The target is ribosome-binding factor A from Chloroflexota.

Target sequence: MVDFRLEKFNNTLKKIIGESISNLEDYSYFSMISIMRVETSKDLSYSKVYVSVFEESSKKSEEIILRLNDNSFYFQKMISSKIRTSRIPKIKFFIDKSSEFQREIDELIDEVYFEK

Starting minibinder sequence: SKEETEAKIREKLREFEQKKRSLMKDFRKNMTKAAQLDSEAAVQQARKTFLDNLREIVANYKAEVAAQ

The two are predicted to dock like this:
Amino acid sequence: MVDFRLEKFNNTLKKIIGESISNLEDYSYFSMISIMRVETSKDLSYSKVYVSVFEESSKKSEEIILRLNDNSFYFQKMISSKIRTSRIPKIKFFIDKSSEFQREIDELIDEVYFEK
Amino acid sequence: SKEETEAKIREKLREFEQKKRSLMKDFRKNMTKAAQLDSEAAVQQARKTFLDNLREIVANYKAEVAAQ
Repeated sequence: MVDFRLEKFNNTLKKIIGESISNLEDYSYFSMISIMRVETSKDLSYSKVYVSVFEESSKKSEEIILRLNDNSFYFQKMISSKIRTSRIPKIKFFIDKSSEFQREIDELIDEVYFEK
Repeated sequence: SKEETEAKIREKLREFEQKKRSLMKDFRKNMTKAAQLDSEAAVQQARKTFLDNLREIVANYKAEVAAQ
């Protein structure tokens, strides 16, 4: 059975986290990502945040993910300040690797940087 | 000369990268609007617009490099 309250919660988190990234001091470093979707556990203890990354290398993409995860407390603080909820989930960021959108981006970028 | 051609190609790559950054900035704005509207249609339109524009700047870059 689909939990519509959880889906609405995820959409709210997506909005807050996306806006919160633009407020980080190193905003230019994070300008190469976009929040695609959020998945939150039913008990609200944990949220997975999937992002699209527009970088030419997996190493640079991994560095961006590490930087986002180093800021997880900031995102929890921003969520707490903007909504009333019974729990504030722990946040972890992941690259949305299985997305067709991400694959199409990667193919186009490869035509510029990795032609034969 | 070979060095002159390589320098022109590096210049075209820098121009491509500037255009790519502009597209990503526009995409983030469009995705923020789509989230505010809670609109899946706006999400798909933002993705389509981004990919169409990315294809265009990639094609232009490749044509410019081929002209060197």

Every structure and every effect on binding described here is a computed prediction, not a measurement.

## Round 1: K62R

What happens to predicted binding if we make the K62R substitution in the binder?

It is roughly unchanged, so the starting design remains the baseline. On the binder's second helix, lysine and arginine both form a salt bridge with target E111, and either positive group seems to serve.

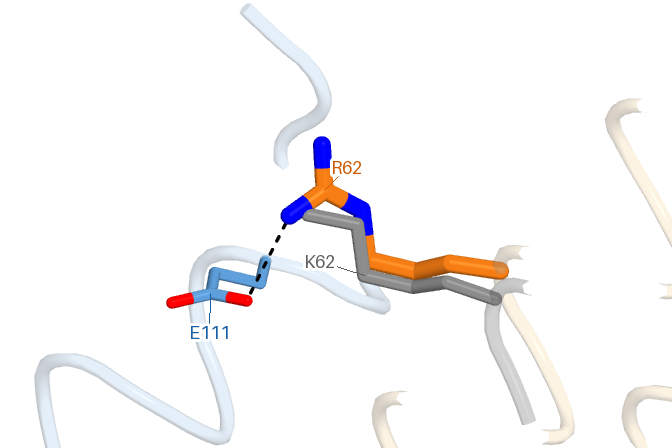
K62R beside target E111, with the old side chain in gray, the new one in orange and target residues in blue. Here and below, any dashes link polar atoms that lie close in one sampled model; only those that persist from model to model count as bonds in the text.

## Round 2: R55K

Does R55K weaken or strengthen predicted binding?

Neither, and the baseline stays. Lysine keeps the second-helix packing against target L108 but loses arginine's salt bridge with target E104, which suggests that this bridge is dispensable.

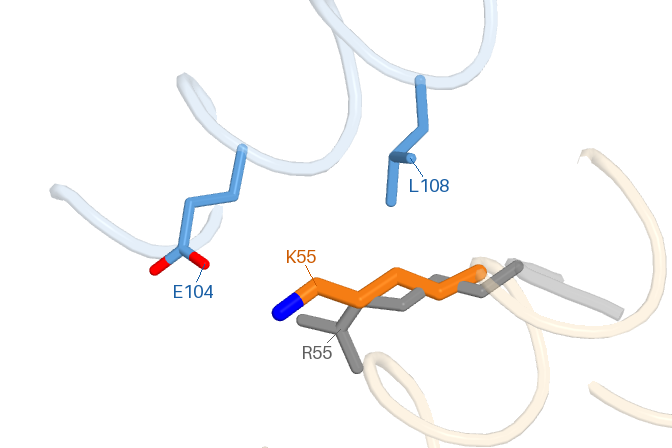
R55K with target E104 and L108.

## Round 3: L54M

Does L54M weaken the modelled interaction?

No, it is essentially unaffected, and the baseline stands. Leucine on the second helix rests against target L108, which methionine only grazes. Meanwhile, binder K20 gains a hydrogen bond to target Y113 and binder R47 meets target M36, perhaps offsetting the looser fit.

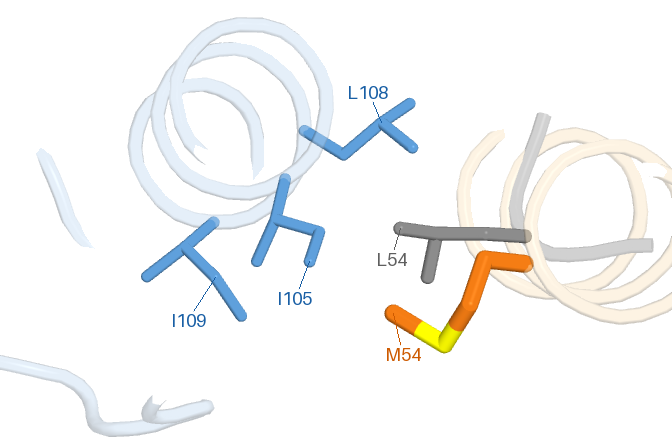
L54M with target I105, L108 and I109.

## Round 4: K20V

What is your best estimate: does K20V strengthen, weaken or preserve binding?

It strengthens it greatly, by this prediction, and becomes the new baseline. Lysine on the first helix lies against target M32, while valine reaches both M32 and target F54. A compact, uncharged side chain probably suits this hydrophobic patch better.

The surrounding contacts also rearrange. Target F54 gains binder F16 and leaves binder M24, F27 and F50. Binder M24 now meets target I33, and binder F27 meets target M36.

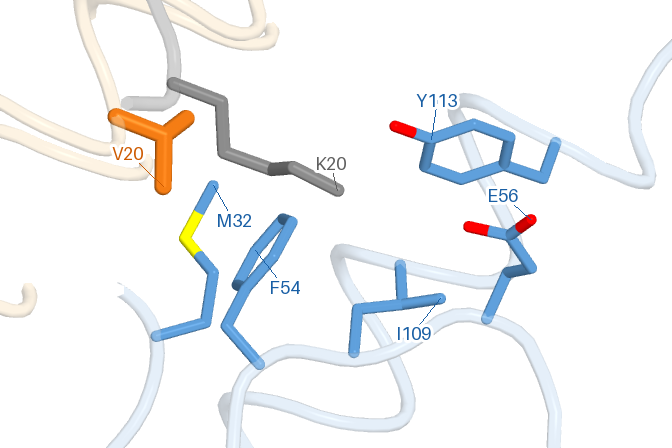
K20V with target M32, F54, E56, I109 and Y113.

## Round 5: V58E

Would you keep the V58E variant or drop it?

Drop it; predicted binding suffers badly. Valine on the second helix sits against target L108 and V112. With glutamate, no reliable bound arrangement emerges, plausibly because a charge is costly on this hydrophobic surface, especially near target E111.

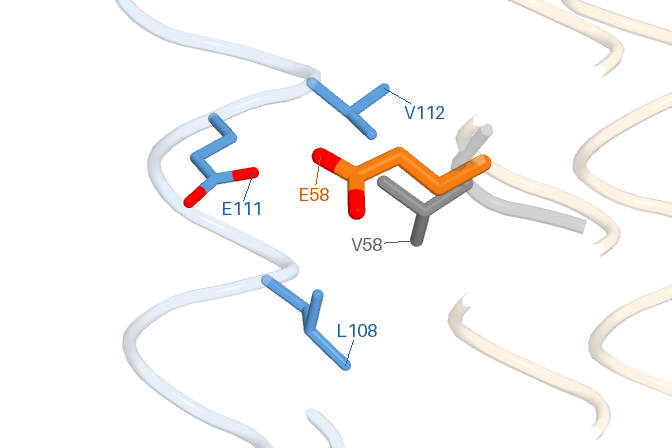
V58E with target L108, E111 and V112.

## Round 6: Q18E

How does predicted binding respond to Q18E?

It hardly moves, and the baseline is retained. Neither side chain at this first-helix position makes a lasting contact with the target, so the added charge probably has little to disturb.

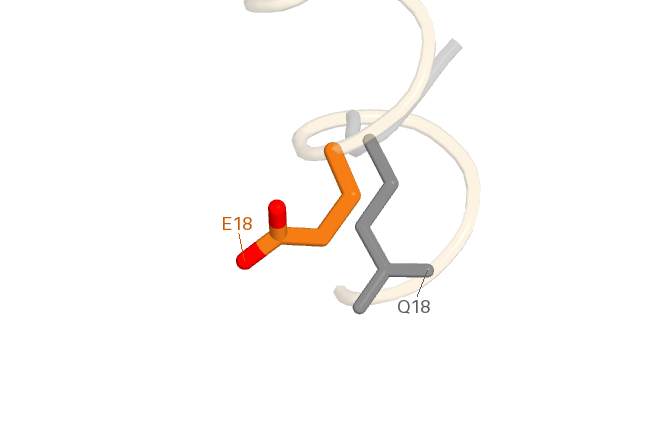
Q18E, with no target residue near enough to draw.

## Round 7: R21Y

Is R21Y expected to weaken or strengthen binding?

It weakens predicted binding sharply and is discarded. Arginine on the first helix lies along target M32, whereas tyrosine only brushes target E25 and S31. Binder V20 loses target M32, binder F16 loses target F54, and binder M24 shifts from target I33 back to F54. The rigid ring appears to unsettle the packing that came with K20V.

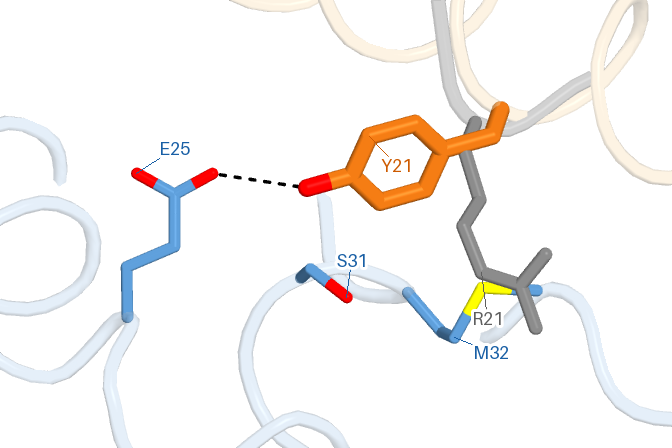
R21Y with target E25, S31 and M32.

## Round 8: D38N

Does D38N weaken the predicted interaction?

No, it is about the same, and the baseline holds. In the loop between the binder's helices, aspartate and asparagine both hydrogen-bond to target N11, so the negative charge seems unnecessary.

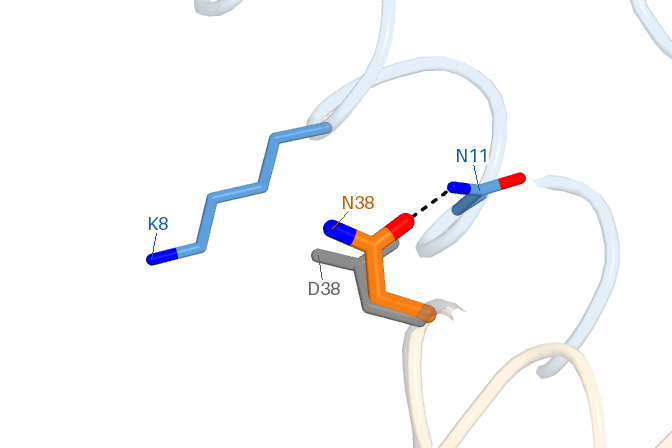
D38N with target K8 and N11.

## Round 9: F27R

Would you estimate that F27R strengthens, weakens or preserves binding?

It weakens it severely, by this prediction, and is rejected. Phenylalanine on the first helix nestles against target S34, M36 and F101. With arginine, the binder has no dependable modelled placement. A charged group is probably a poor replacement for a ring on this largely nonpolar surface.

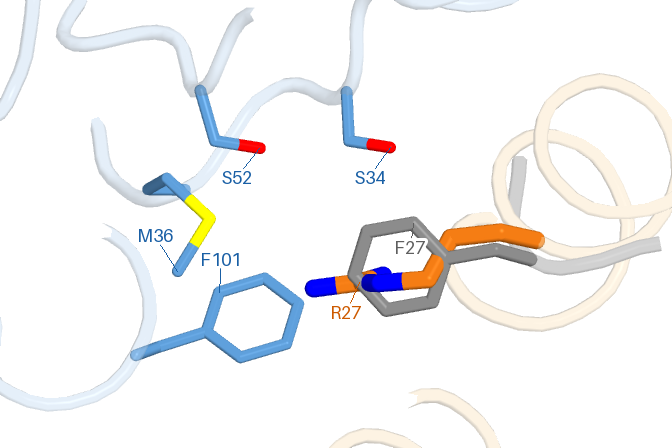
F27R with target S34, M36, S52 and F101.

## Round 10: F16Y

Should F16Y be kept or dropped?

Drop it; predicted binding declines. Phenylalanine on the first helix contacts target F54 and V112, while tyrosine keeps V112 but trades F54 for Y113. Binder V20 also loses target M32, and binder R28 loses its hydrogen bond to the backbone of target I33. The added hydroxyl may push the ring out of position.

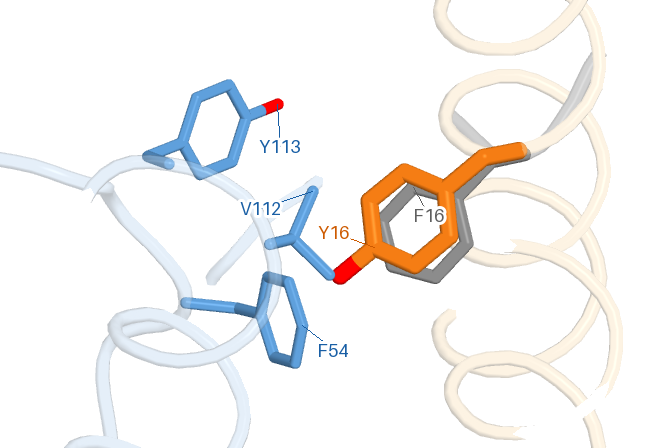
F16Y with target F54, V112 and Y113.

## Round 11: L51Y

What happens to modelled binding with L51Y?

It gets weaker, so the baseline stays. Leucine on the second helix packs against target F101 and E104. Tyrosine keeps E104 but swaps F101 for L108, and the salt bridge from binder R55 to target E104 disappears. Since round 2 tolerated losing that bridge, the lost F101 contact is the likelier cause.

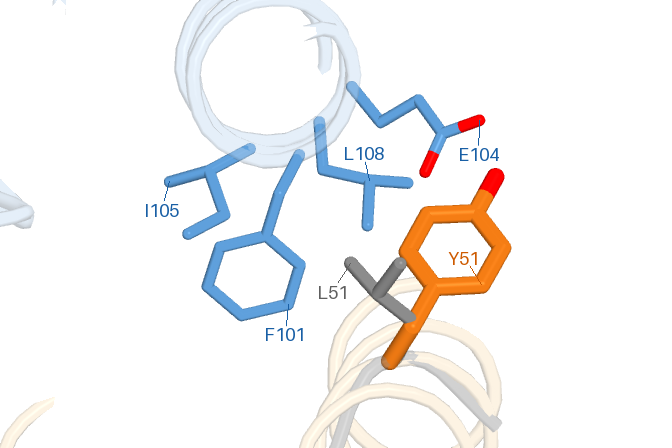
L51Y with target F101, E104, I105 and L108.

## Round 12: V43I

Does V43I weaken or strengthen computed binding?

It weakens it and is not adopted. Both side chains at this second-helix position only skim target K14, so the contacts do not explain the decline.

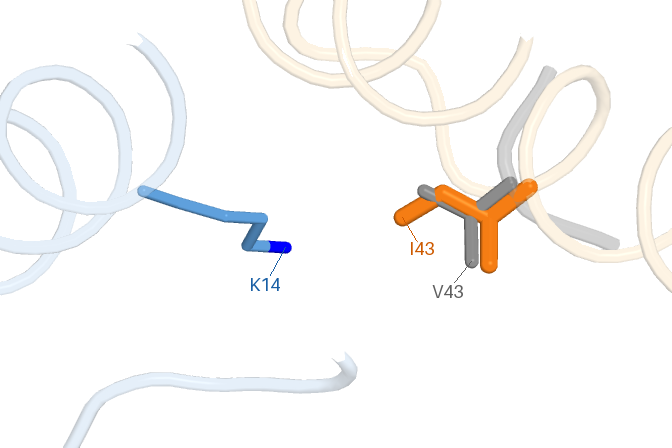
V43I with target K14.

## Round 13: V20L

Does V20L weaken the predicted interaction?

Yes, greatly, so valine stays. Valine fits against target M32 and F54, while leucine makes only glancing contact with target M32 and I109. Target F54 leaves binder F16 and L54 and returns to binder M24, F27 and F50, much as with lysine here. Binder R21 also loses target M32. Hydrophobicity alone seems insufficient: valine's short, branched shape probably matters too.

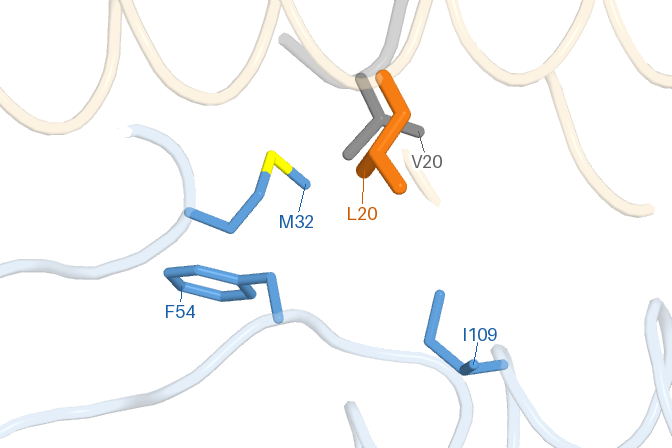
V20L with target M32, F54 and I109.

## Round 14: R28Q

By your best estimate, does R28Q strengthen, weaken or preserve binding?

It weakens it greatly, by this prediction, and is set aside. From the first helix, arginine hydrogen-bonds to the backbone of target S31 and I33 while packing against both and S34. Glutamine instead bonds to target S34 and the I35 backbone, keeping only the S34 packing, and binder A35 loses target K15. Arginine's reach and multiple hydrogen-bond donors probably anchor this stretch in a way the shorter amide cannot.

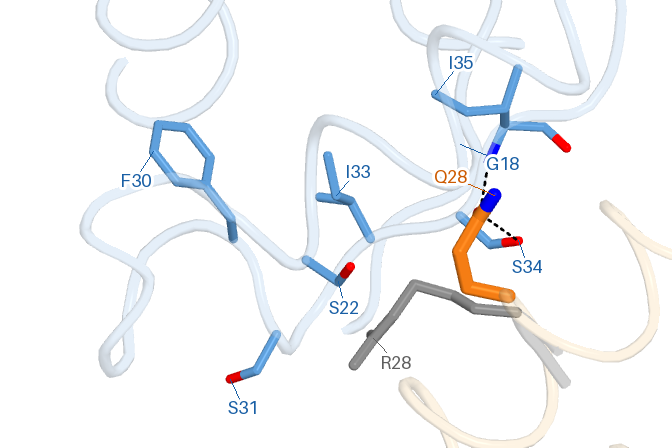
R28Q with target S31, I33, S34, I35 and nearby residues.

## Round 15: D38P

Would you keep D38P or drop it?

Drop it; predicted binding suffers. Proline loses the loop's hydrogen bond to target N11 and finds no stable contact of its own. Binder T32 also loses target E19, and binder A35 and Q36 lose target K15. Given that asparagine was tolerated, the cause may be the missing hydrogen bond, proline's constraint on the backbone, or both.

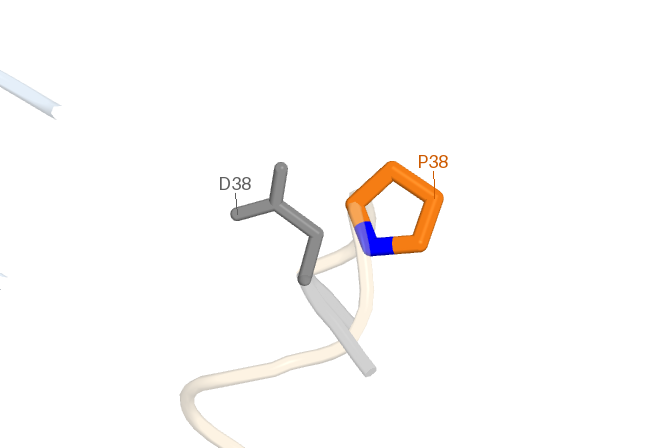
D38P, with the old binder overlaid on the new pose and no target residue near enough to draw.

## Round 16: R47K

What happens to predicted binding if we go with R47K?

It improves, and R47K joins K20V in the baseline. Both side chains pack from the second helix against target M36 and F101. Lysine's slimmer tip may fit more easily, but the contacts themselves do not account for the gain.

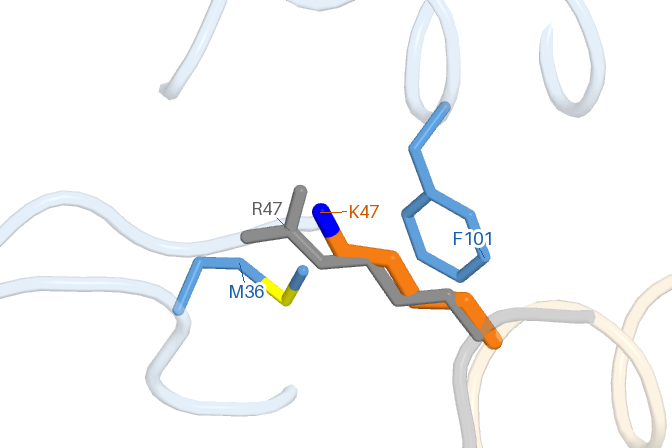
R47K with target M36 and F101.

## Round 17: L51N

Does L51N weaken or strengthen predicted binding?

It weakens it, so leucine stays. Asparagine still touches target F101 and replaces packing against target E104 with a hydrogen bond. Together with round 11, this suggests that leucine covers F101 better than either a small polar group or a bulky ring.

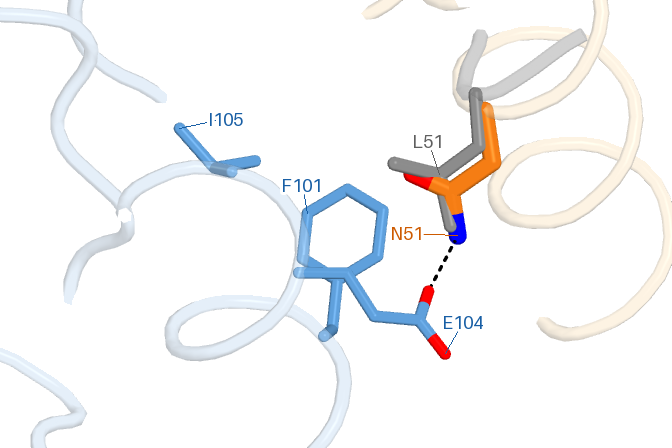
L51N with target F101, E104 and I105.

## Round 18: A35L

Does A35L weaken the modelled interaction?

Yes, by a large margin, and it is not carried forward. Alanine near the end of the first helix tucks against target K14 and K15, whereas leucine keeps only K14. Binder R21 also loses its packing against target S31, and binder R28 against target I33. The larger side chain probably holds the helix away from the target.

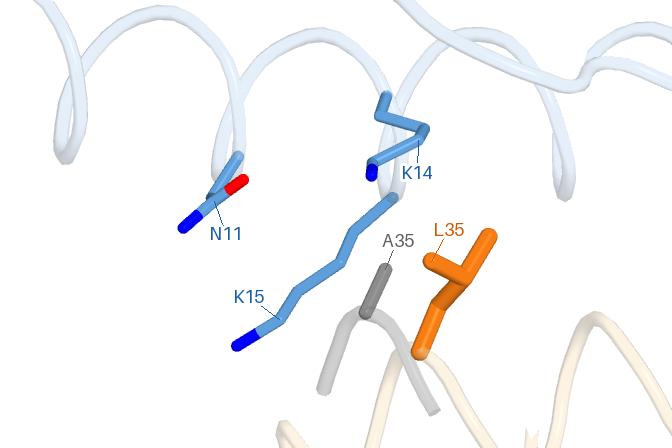
A35L with target N11, K14 and K15.

## What the predictions favor

The best design is K20V+R47K, predicted to bind far better than the starting design and modelled with a confident interface.

Final sequence: SKEETEAKIREKLREFEQKVRSLMKDFRKNMTKAAQLDSEAAVQQAKKTFLDNLREIVANYKAEVAAQ

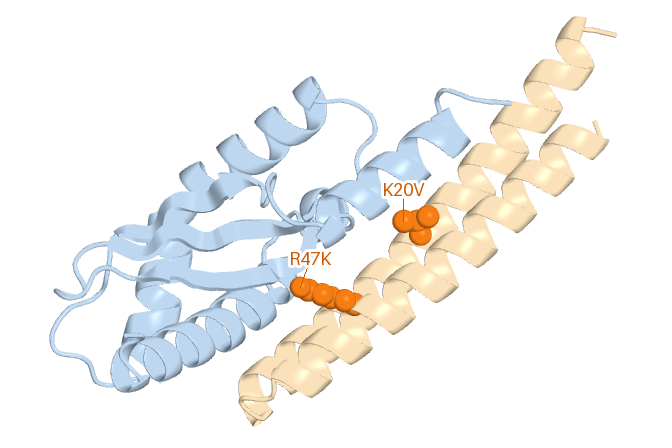
The final complex, with the target in pale blue, the binder in pale orange and the substituted side chains as orange spheres.

The predictions favor a closely fitted hydrophobic core. On the binder's first helix, that means compact valine at 20 against target M32 and F54, phenylalanine at 16 against target F54 and V112, and phenylalanine at 27 against target M36 and F101. On the second helix, they favor leucine at 51 against target F101 and valine at 58 against target L108 and V112.

Around that core, they favor binder R21 along target M32, binder R28 bonding to the target backbone at S31 and I33, and a small residue at 35 beside target K14 and K15. Loop position 38 suits a side chain that can hydrogen-bond to target N11, and lysine is preferred to arginine at 47. The conservative substitutions tried at binder positions 18, 54, 55 and 62 make little predicted difference.

The changes to avoid are charge at binder positions 20, 27 and 58, extra bulk at 16, 20, 35, 43 and 51, a ring at 21, shorter amides at 28 and 51, and proline at 38.